# Side-chain substitutions in a minibinder against a Parvibaculaceae glutathione S-transferase family protein

The starting design was a 94-residue minibinder directed at a glutathione S-transferase family protein from Parvibaculaceae. All structures and binding effects below are model predictions, and experiments might show otherwise.

Target sequence: MSMKLYNAQLSPFSARVRLAIYAKGLDVEIVEGFSTPELEAEVEALNPMHKVPTLVFDGKALPESEVICEFLEDLGRGPSLRPADPLEAAQVRLLARIGDLYVMEPMNHLFGQVNPKGRDQALVDRELTELRKGIGWLSFYLDGSPYAVGGKLSLADCTLAPMLFLYVEVGPMFGIADVFQNAPTLRSYYEGLKQDPHVTRVLVELETALRKAMGR

Starting binder sequence: NDDDDALGYSNVEWLRAVRALLFIVMGPFYDPGYNYKPGLHVKDPALKKKVIKKYEARLEYLQEQAENADDDDVREELEEEAEELQEVIDELKK

Predicted structure:
């Protein structure tokens, strides 16, 4: 049974899937899905949203990074990223949803505004307000130790690590000198999480992709 | 916010930052043909025609942005991209 991930290196959505793949030791072919016309056409044929990440498992396409991660867990291969305890498993999903709905969504809306010149300031103020709320809500559920739930790597960390990478990179573009100023537990969590070798690998991939895109 | 320019990015670096981040959300819908590499062989004639149209749209976009650029470094960056893209288009049309 073959698995192929149509990926984008600088996408936190693709990166959360890559982190799950690496942590579980899965044998997945990873291709840069928009790097050639042929690959772009393949992605367009695989799903109506024309988006990555998209996983192809045994010839069947599955888009949506959260769905892909849950599917990889349902396959039951390699170390589990889902706690056995139902409340801990719910906590993993809760953190992933807070991350996506209240941190990634405002950040997505901010991406086109990072240049101070030509900024829609009303939009920026609104999205920064939402982003600060989401960061505060994440911080509430974390105690500053590495791994968000249950003392070991889970799908919550897969969602949060790439997201926090972008938060650290994007926040200063809006004049936030220390993105963890009012979130010391989140700072401690992220710094501790960087000691995990699979997390380090994905963060290095994200940094490399960003540096290349910036011409650095 | 008082610290909006704390990073000290050049205008070219801001151009690249916006492009990189928007591509995360929008992919090819953001900038037609942006991510295609020069010199790629396109076997399927229908796909080739589609790629040429995407690249011609992007070329027009780059030329308009270069014409409107106030910063000499940004204009030069966009002009260089346009020249490279024109070469790719010419090669594809062979």
């Amino acid at each position: 049974m073959s698995m192929k991930l149509y990926n984008a290196q600088l996408s936190p959505f693709s990166a959360r899937v890559r982190l799950a793949i690496y942590a579980k030791g899965l044998d997945v072919e990873i291709v840069e899905g928009f790097s050639t016309p042929e690959l772009e056409a393949e992605v367009e044929a695989l799903n109506p949203m024309h988006k990555v990440p998209t996983l192809v498992f045994d010839g069947k396409a599955l888009p949506e990074s959260e769905v892909i991660c849950e599917f990889l867990e349902d396959l039951g291969r390699g170390p589990s990223l889902r706690p056995a305890d139902p409340l801990e498993a719910a906590q993993v999903r809760l953190l992933a949803r807070i991350g996506d709905l209240y941190v990634m969504e405002p950040m997505n809306h901010l991406f086109g505004q990072v240049n101070p010149k030509g900024r829609d300031q009303a939009l920026v103020d609104r999205e920064l307000t939402e982003l600060r709320k989401g960061i505060g809500w994440l911080s509430f559920y974390l105690d500053g130790s590495p791994y968000a739930v249950g003392g070991k790597l889970s799908l919550a960390d897969c969602t949060l690590a790439p997201m926090l990478f972008l938060y650290v990179e994007v926040g200063p573009m809006f004049g936030i000198a220390d993105v963890f100023q009012n979130a010391p537990t989140l700072r401690s969590y992220y710094e501790g999480l960087k000691q995990d070798p699979h997390v380090t690998r994905v963060l290095v991939e994200l940094e490399t992709a960003l540096r290349k895109a910036m011409g650095r | 916010n008082d610290d909006d320019d704390a990073l000290g990015y050049s205008n070219v670096e801001w151009l690249r930052a916006v492009r990189a981040l928007l591509f995360i959300v929008m992919g090819p819908f953001y900038d037609p043909g942006y991510n295609y590499k020069p010199g790629l062989h396109v076997k399927d004639p229908a796909l080739k025609k589609k790629v040429i149209k995407k690249y011609e749209a992007r070329l027009e976009y780059l030329q308009e942005q270069a014409e409107n650029a106030d910063d000499d470094d940004v204009r030069e960056e966009l002009e260089e991209e346009a020249e490279e893209l024109q070469e790719v288009i010419d090669e594809l049309k062979k």

The binder's first helix lay across a largely hydrophobic target surface that included L10–F13, F111, V114, M173 and M214. Its second and third helices and the loop between them met target T36–E44. Each step was compared with the working design, the best obtained up to that point.

## Step 1: N11Y

N11Y was predicted to make the binder far less potent than the starting design. Binder N11, in helix 1, had hydrogen-bonded to target K117, whereas the tyrosine variant could not be placed reliably on the target. Losing that bond or accommodating the large ring may have been responsible.

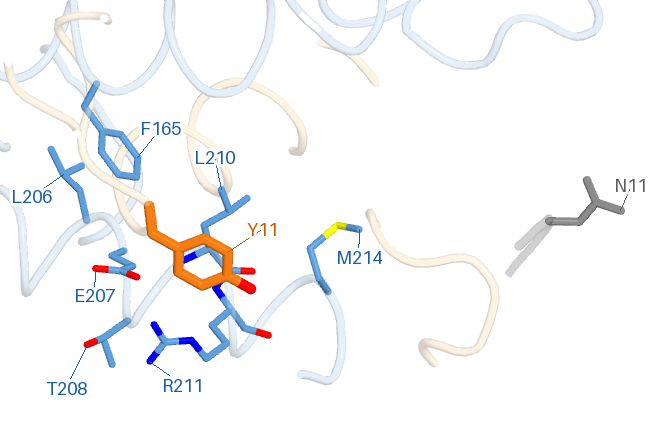
N11Y overlaid on the earlier pose near target L210, R211 and M214, with the old side chain gray, the new one orange and target residues blue. Dashes in these pictures mark polar contacts in a single prediction; the text counts only contacts that most of the models share.

## Step 2: I24M

Modelling placed I24M about level with the working design. In helix 1, isoleucine had touched target L10, S11, P12, F13, F111 and L166. Methionine retained only L10, P12 and L166, and binder P28 lost target E40. A flexible hydrophobic chain apparently sufficed, but isoleucine was kept.

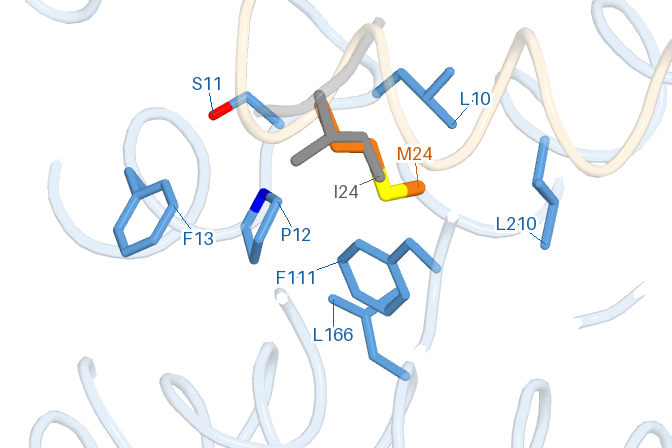
I24M among target L10–F13, F111 and L166.

## Step 3: L21E

With L21E, predicted affinity fell sharply. The helix 1 leucine had nestled against target F111, V114, V170 and M173, and glutamate left no dependable binding arrangement. Burying a charge among these nonpolar side chains was probably too costly.

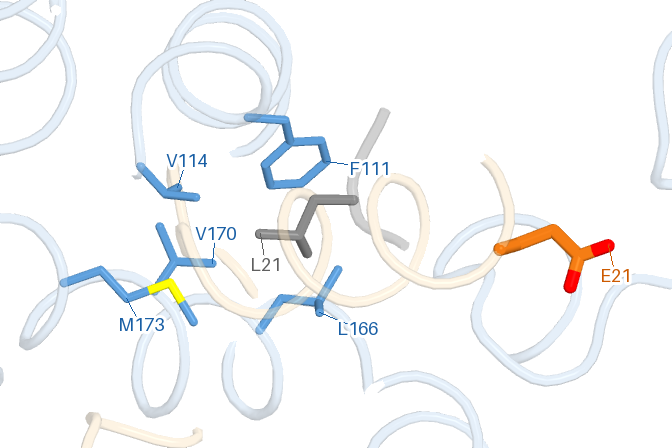
L21E overlaid on the earlier pose beside target F111, V114, V170 and M173.

## Step 4: V18Q

V18Q made the binder far more potent in the predictions. Valine, in helix 1, had only grazed the target. Glutamine lay against target G112, V114 and N115 and hydrogen-bonded to the backbone of G112, Q113, V114 and N115. Its longer reach and amide, which both donates and accepts hydrogen bonds, likely suited this loop. V18Q entered the working design.

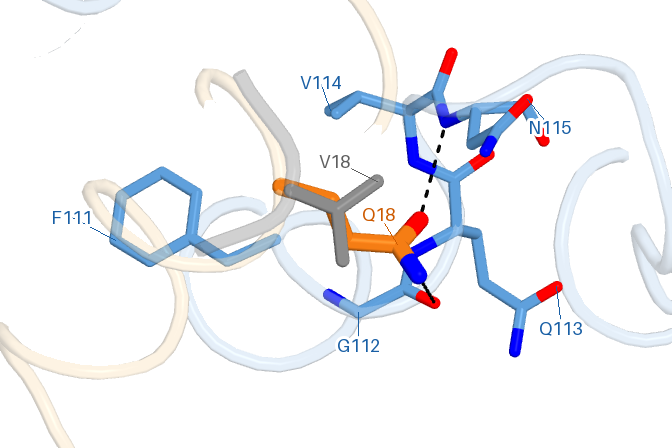
V18Q beside target F111–N115.

## Step 5: P38S

P38S ranked above the working design in predicted binding. Proline, in helix 2, had lacked a stable target contact, whereas serine rested against target T36. Binder P32 also gained target A213, while binder L40 lost target P37. The new contacts or a less constrained backbone may have helped, and P38S was carried forward alongside V18Q.

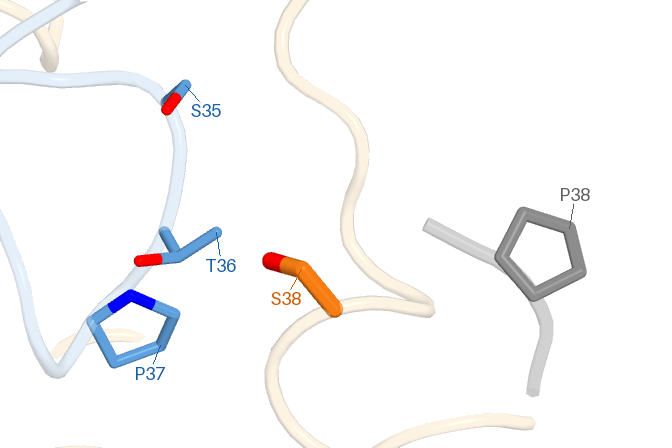
P38S near target S35, T36 and P37, with the old binder overlaid on the new pose.

## Step 6: W14Y

After W14Y, computed affinity roughly held. The smaller ring in helix 1 kept target N115, P116 and M173 but lost V114. Binder Y9 and E13 gained contacts with target M173 and R216, respectively, while binder L21 lost M173 and I24 lost L166. Either aromatic seemed adequate, and tryptophan stayed.

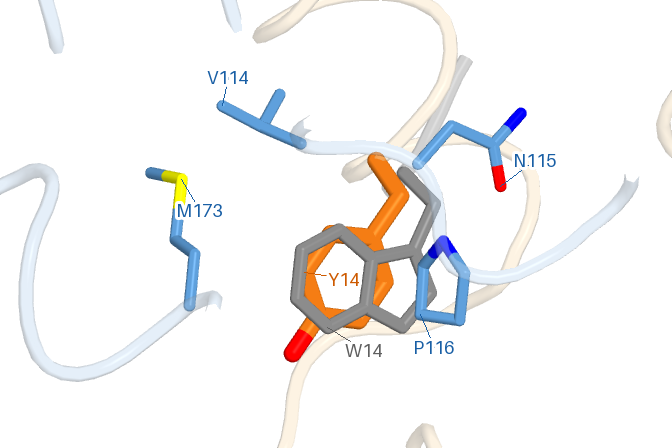
W14Y against target V114, N115, P116 and M173.

## Step 7: A17P

A17P was expected to leave the binder far less potent. Proline still touched target M214, as alanine had, but the binder shifted and its Q18 lost hydrogen bonds to the backbone of target G112, Q113 and V114. Lacking a backbone NH, proline probably distorted helix 1 and displaced the neighbouring glutamine.

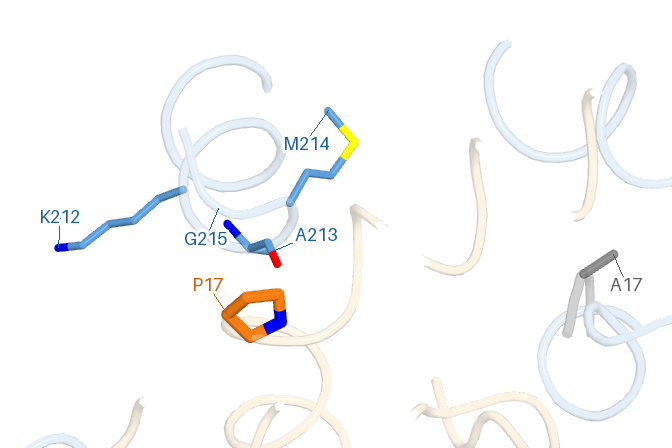
A17P near target K212–G215, with the old binder overlaid on the new pose.

## Step 8: L7N

The predictions put L7N on a par with the working design. Asparagine met target P172 and M173 just as leucine had, suggesting that this binder loop position did not require a hydrophobic side chain. Leucine was retained.

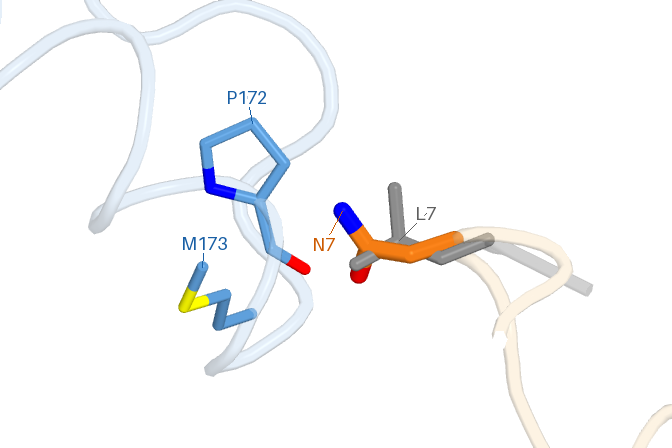
L7N beside target P172 and M173.

## Step 9: E13Q

Following E13Q, modelled affinity was essentially unchanged. Binder E13, in helix 1, had formed a salt bridge with target R216 in the starting design, but by now it only brushed M214 and R216. Glutamine did the same, so the charge appeared dispensable. E13Q was not adopted.

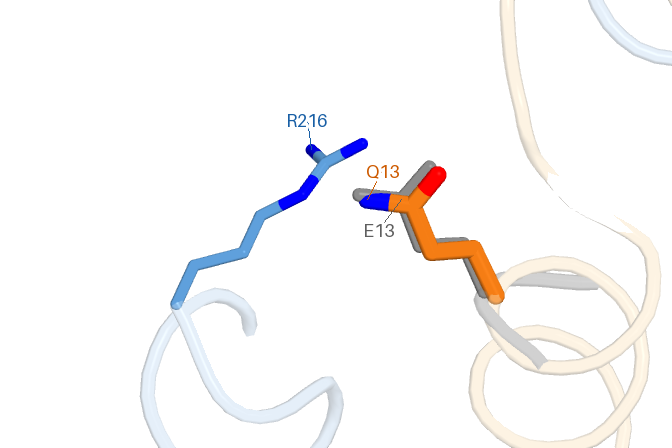
E13Q near target R216.

## Step 10: V42R

V42R greatly reduced the binder's predicted potency. Valine, in the loop between helices 2 and 3, had sat against target P37, while arginine found no lasting partner. A long, charged chain was probably a poor match for the proline ring, although this lost contact alone hardly explained so large an effect.

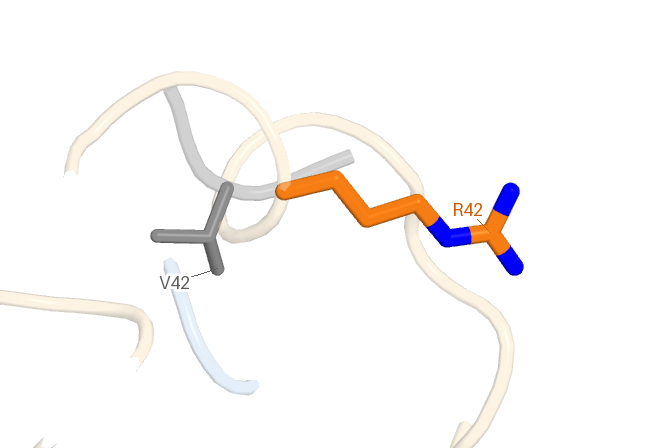
V42R with the old binder overlaid on the new pose and no target residue close enough to be drawn.

## Step 11: A17I

Modelling ranked A17I alongside the working design. Isoleucine kept alanine's contact with target M214 and added M173, which binder L21 lost in turn. This tolerance of bulk supported a backbone explanation for the proline result. Alanine remained.

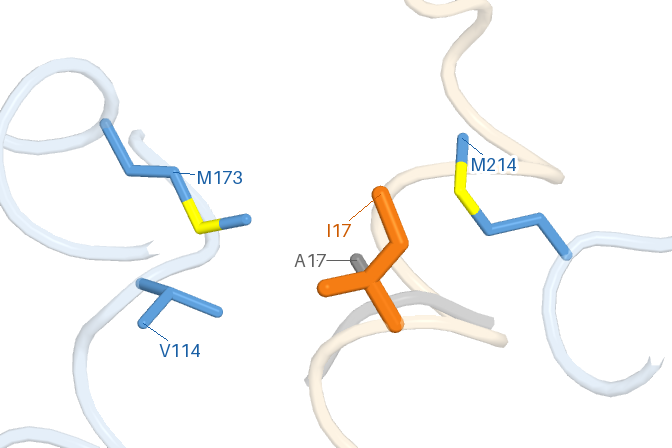
A17I among target V114, M173 and M214.

## Step 12: Y55H

With Y55H, predicted affinity stayed about the same. The helix 3 tyrosine had only skimmed target P37, and histidine made no persistent contact, so there was seemingly little to lose. Tyrosine was kept.

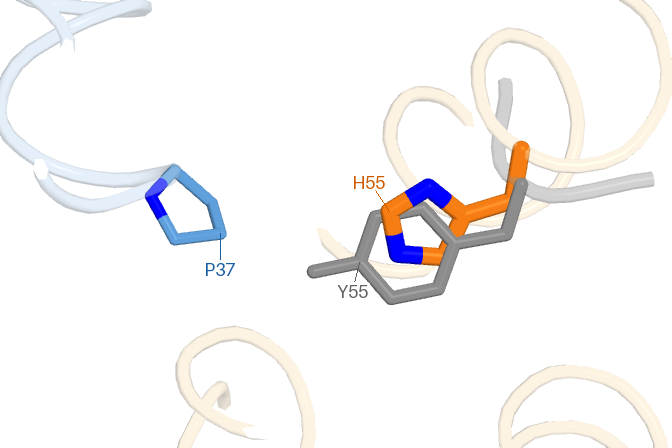
Y55H near target P37.

## Step 13: R16Y

R16Y left the binder about equally potent in the model. Tyrosine preserved the helix 1 arginine's contact with target M214 but not its hydrogen bond to that residue's backbone. Binder Y34 also stopped resting against target E40. Neither loss appeared costly, and arginine stayed.

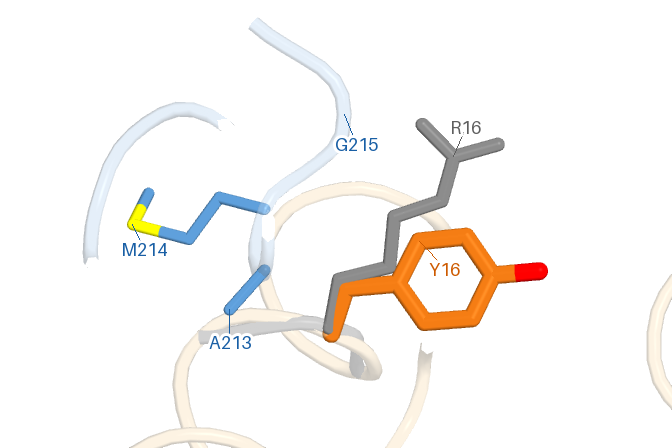
R16Y beside target A213, M214 and G215.

## Step 14: S38I

S38I fell below the working design in predicted binding. Both residues touched target T36, so the contacts did not explain the decline. Since serine had also outperformed proline, a small polar side chain may have fitted best here. Serine was retained.

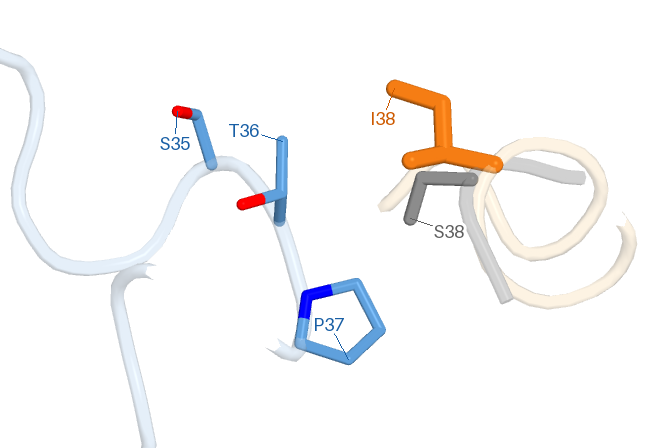
S38I near target S35, T36 and P37.

## Step 15: R16K

Computed affinity held roughly steady after R16K. Like tyrosine, lysine lay against target M214 without arginine's backbone hydrogen bond, again suggesting that the bond added little. The substitution was not carried forward.

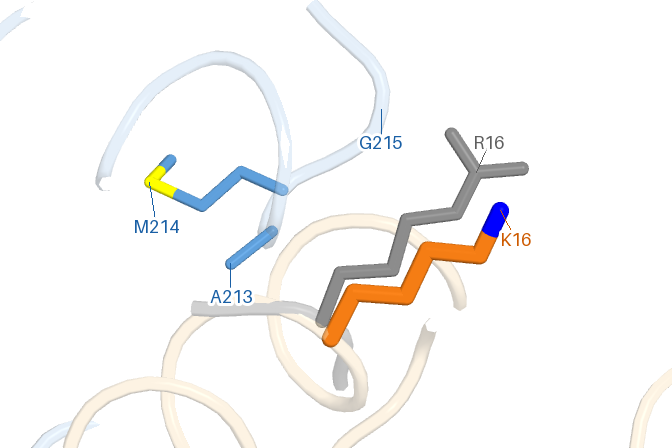
R16K beside target A213, M214 and G215.

## Step 16: E13A

E13A was expected to leave potency much as it was. Alanine gave up the marginal contact with target R216 and still grazed M214. Together with E13Q, this implied that neither charge nor length mattered much here. Glutamate remained.

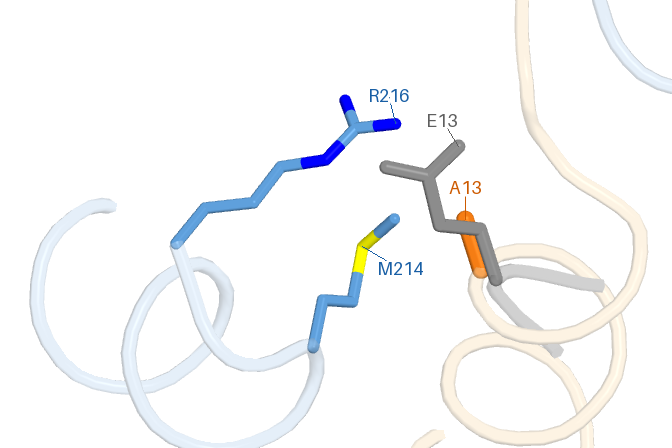
E13A near target M214 and R216.

## Step 17: I24Y

Modelling placed I24Y below the working design. Tyrosine kept target S11, P12 and F111, added F13 and hydrogen-bonded to N108. However, it lost target L10 and L166, both of which isoleucine and methionine had reached, and binder V25 lost N108. The rigid ring probably fitted this pocket less well than an aliphatic chain, and it was rejected.

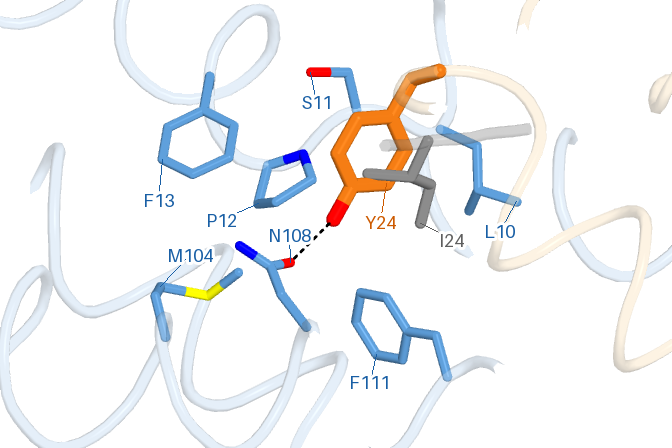
I24Y among target L10–F13, N108 and F111.

## Final design

The best design overall carried V18Q/P38S. It was predicted to bind far better than the starting design, with a confidently modelled interface.

Final binder sequence: NDDDDALGYSNVEWLRAQRALLFIVMGPFYDPGYNYKSGLHVKDPALKKKVIKKYEARLEYLQEQAENADDDDVREELEEEAEELQEVIDELKK

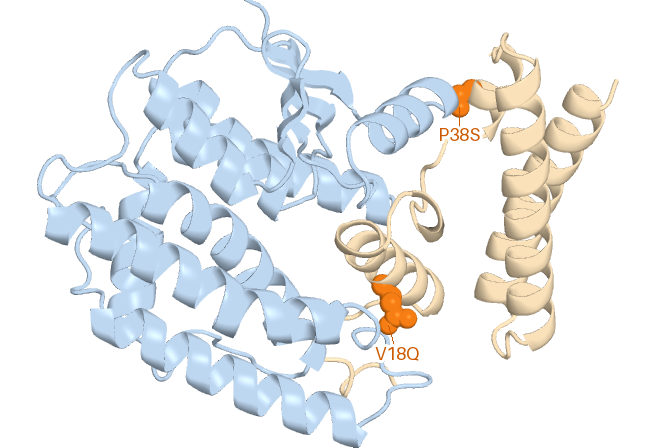
The final complex, with the target pale blue, the binder pale orange and the V18Q/P38S side chains as orange spheres.

## What the target wants from a binder

The predictions favored an unbroken first helix that combined nonpolar packing with hydrogen bonds to the target backbone. Glutamine at binder position 18, engaging target G112–N115, gave the largest gain. Beside it, they favored leucine at 21 against target F111, V114, V170 and M173, and isoleucine or methionine at 24 against target L10, P12 and L166. Either tryptophan or tyrosine served at binder position 14.

At the second patch, the predictions favored a small serine at binder position 38 against target T36 and a compact, nonpolar valine at 42 against target P37. Binder L47 and V51 also met P37, and binder K54 formed salt bridges with target E40 and E44, although these positions were not varied.

Binder positions 7, 13, 16 and 55 tolerated the replacements tried. The predictions strongly disfavored tyrosine at 11, proline at 17, glutamate at 21 and arginine at 42, and less severely tyrosine at 24 and isoleucine at 38.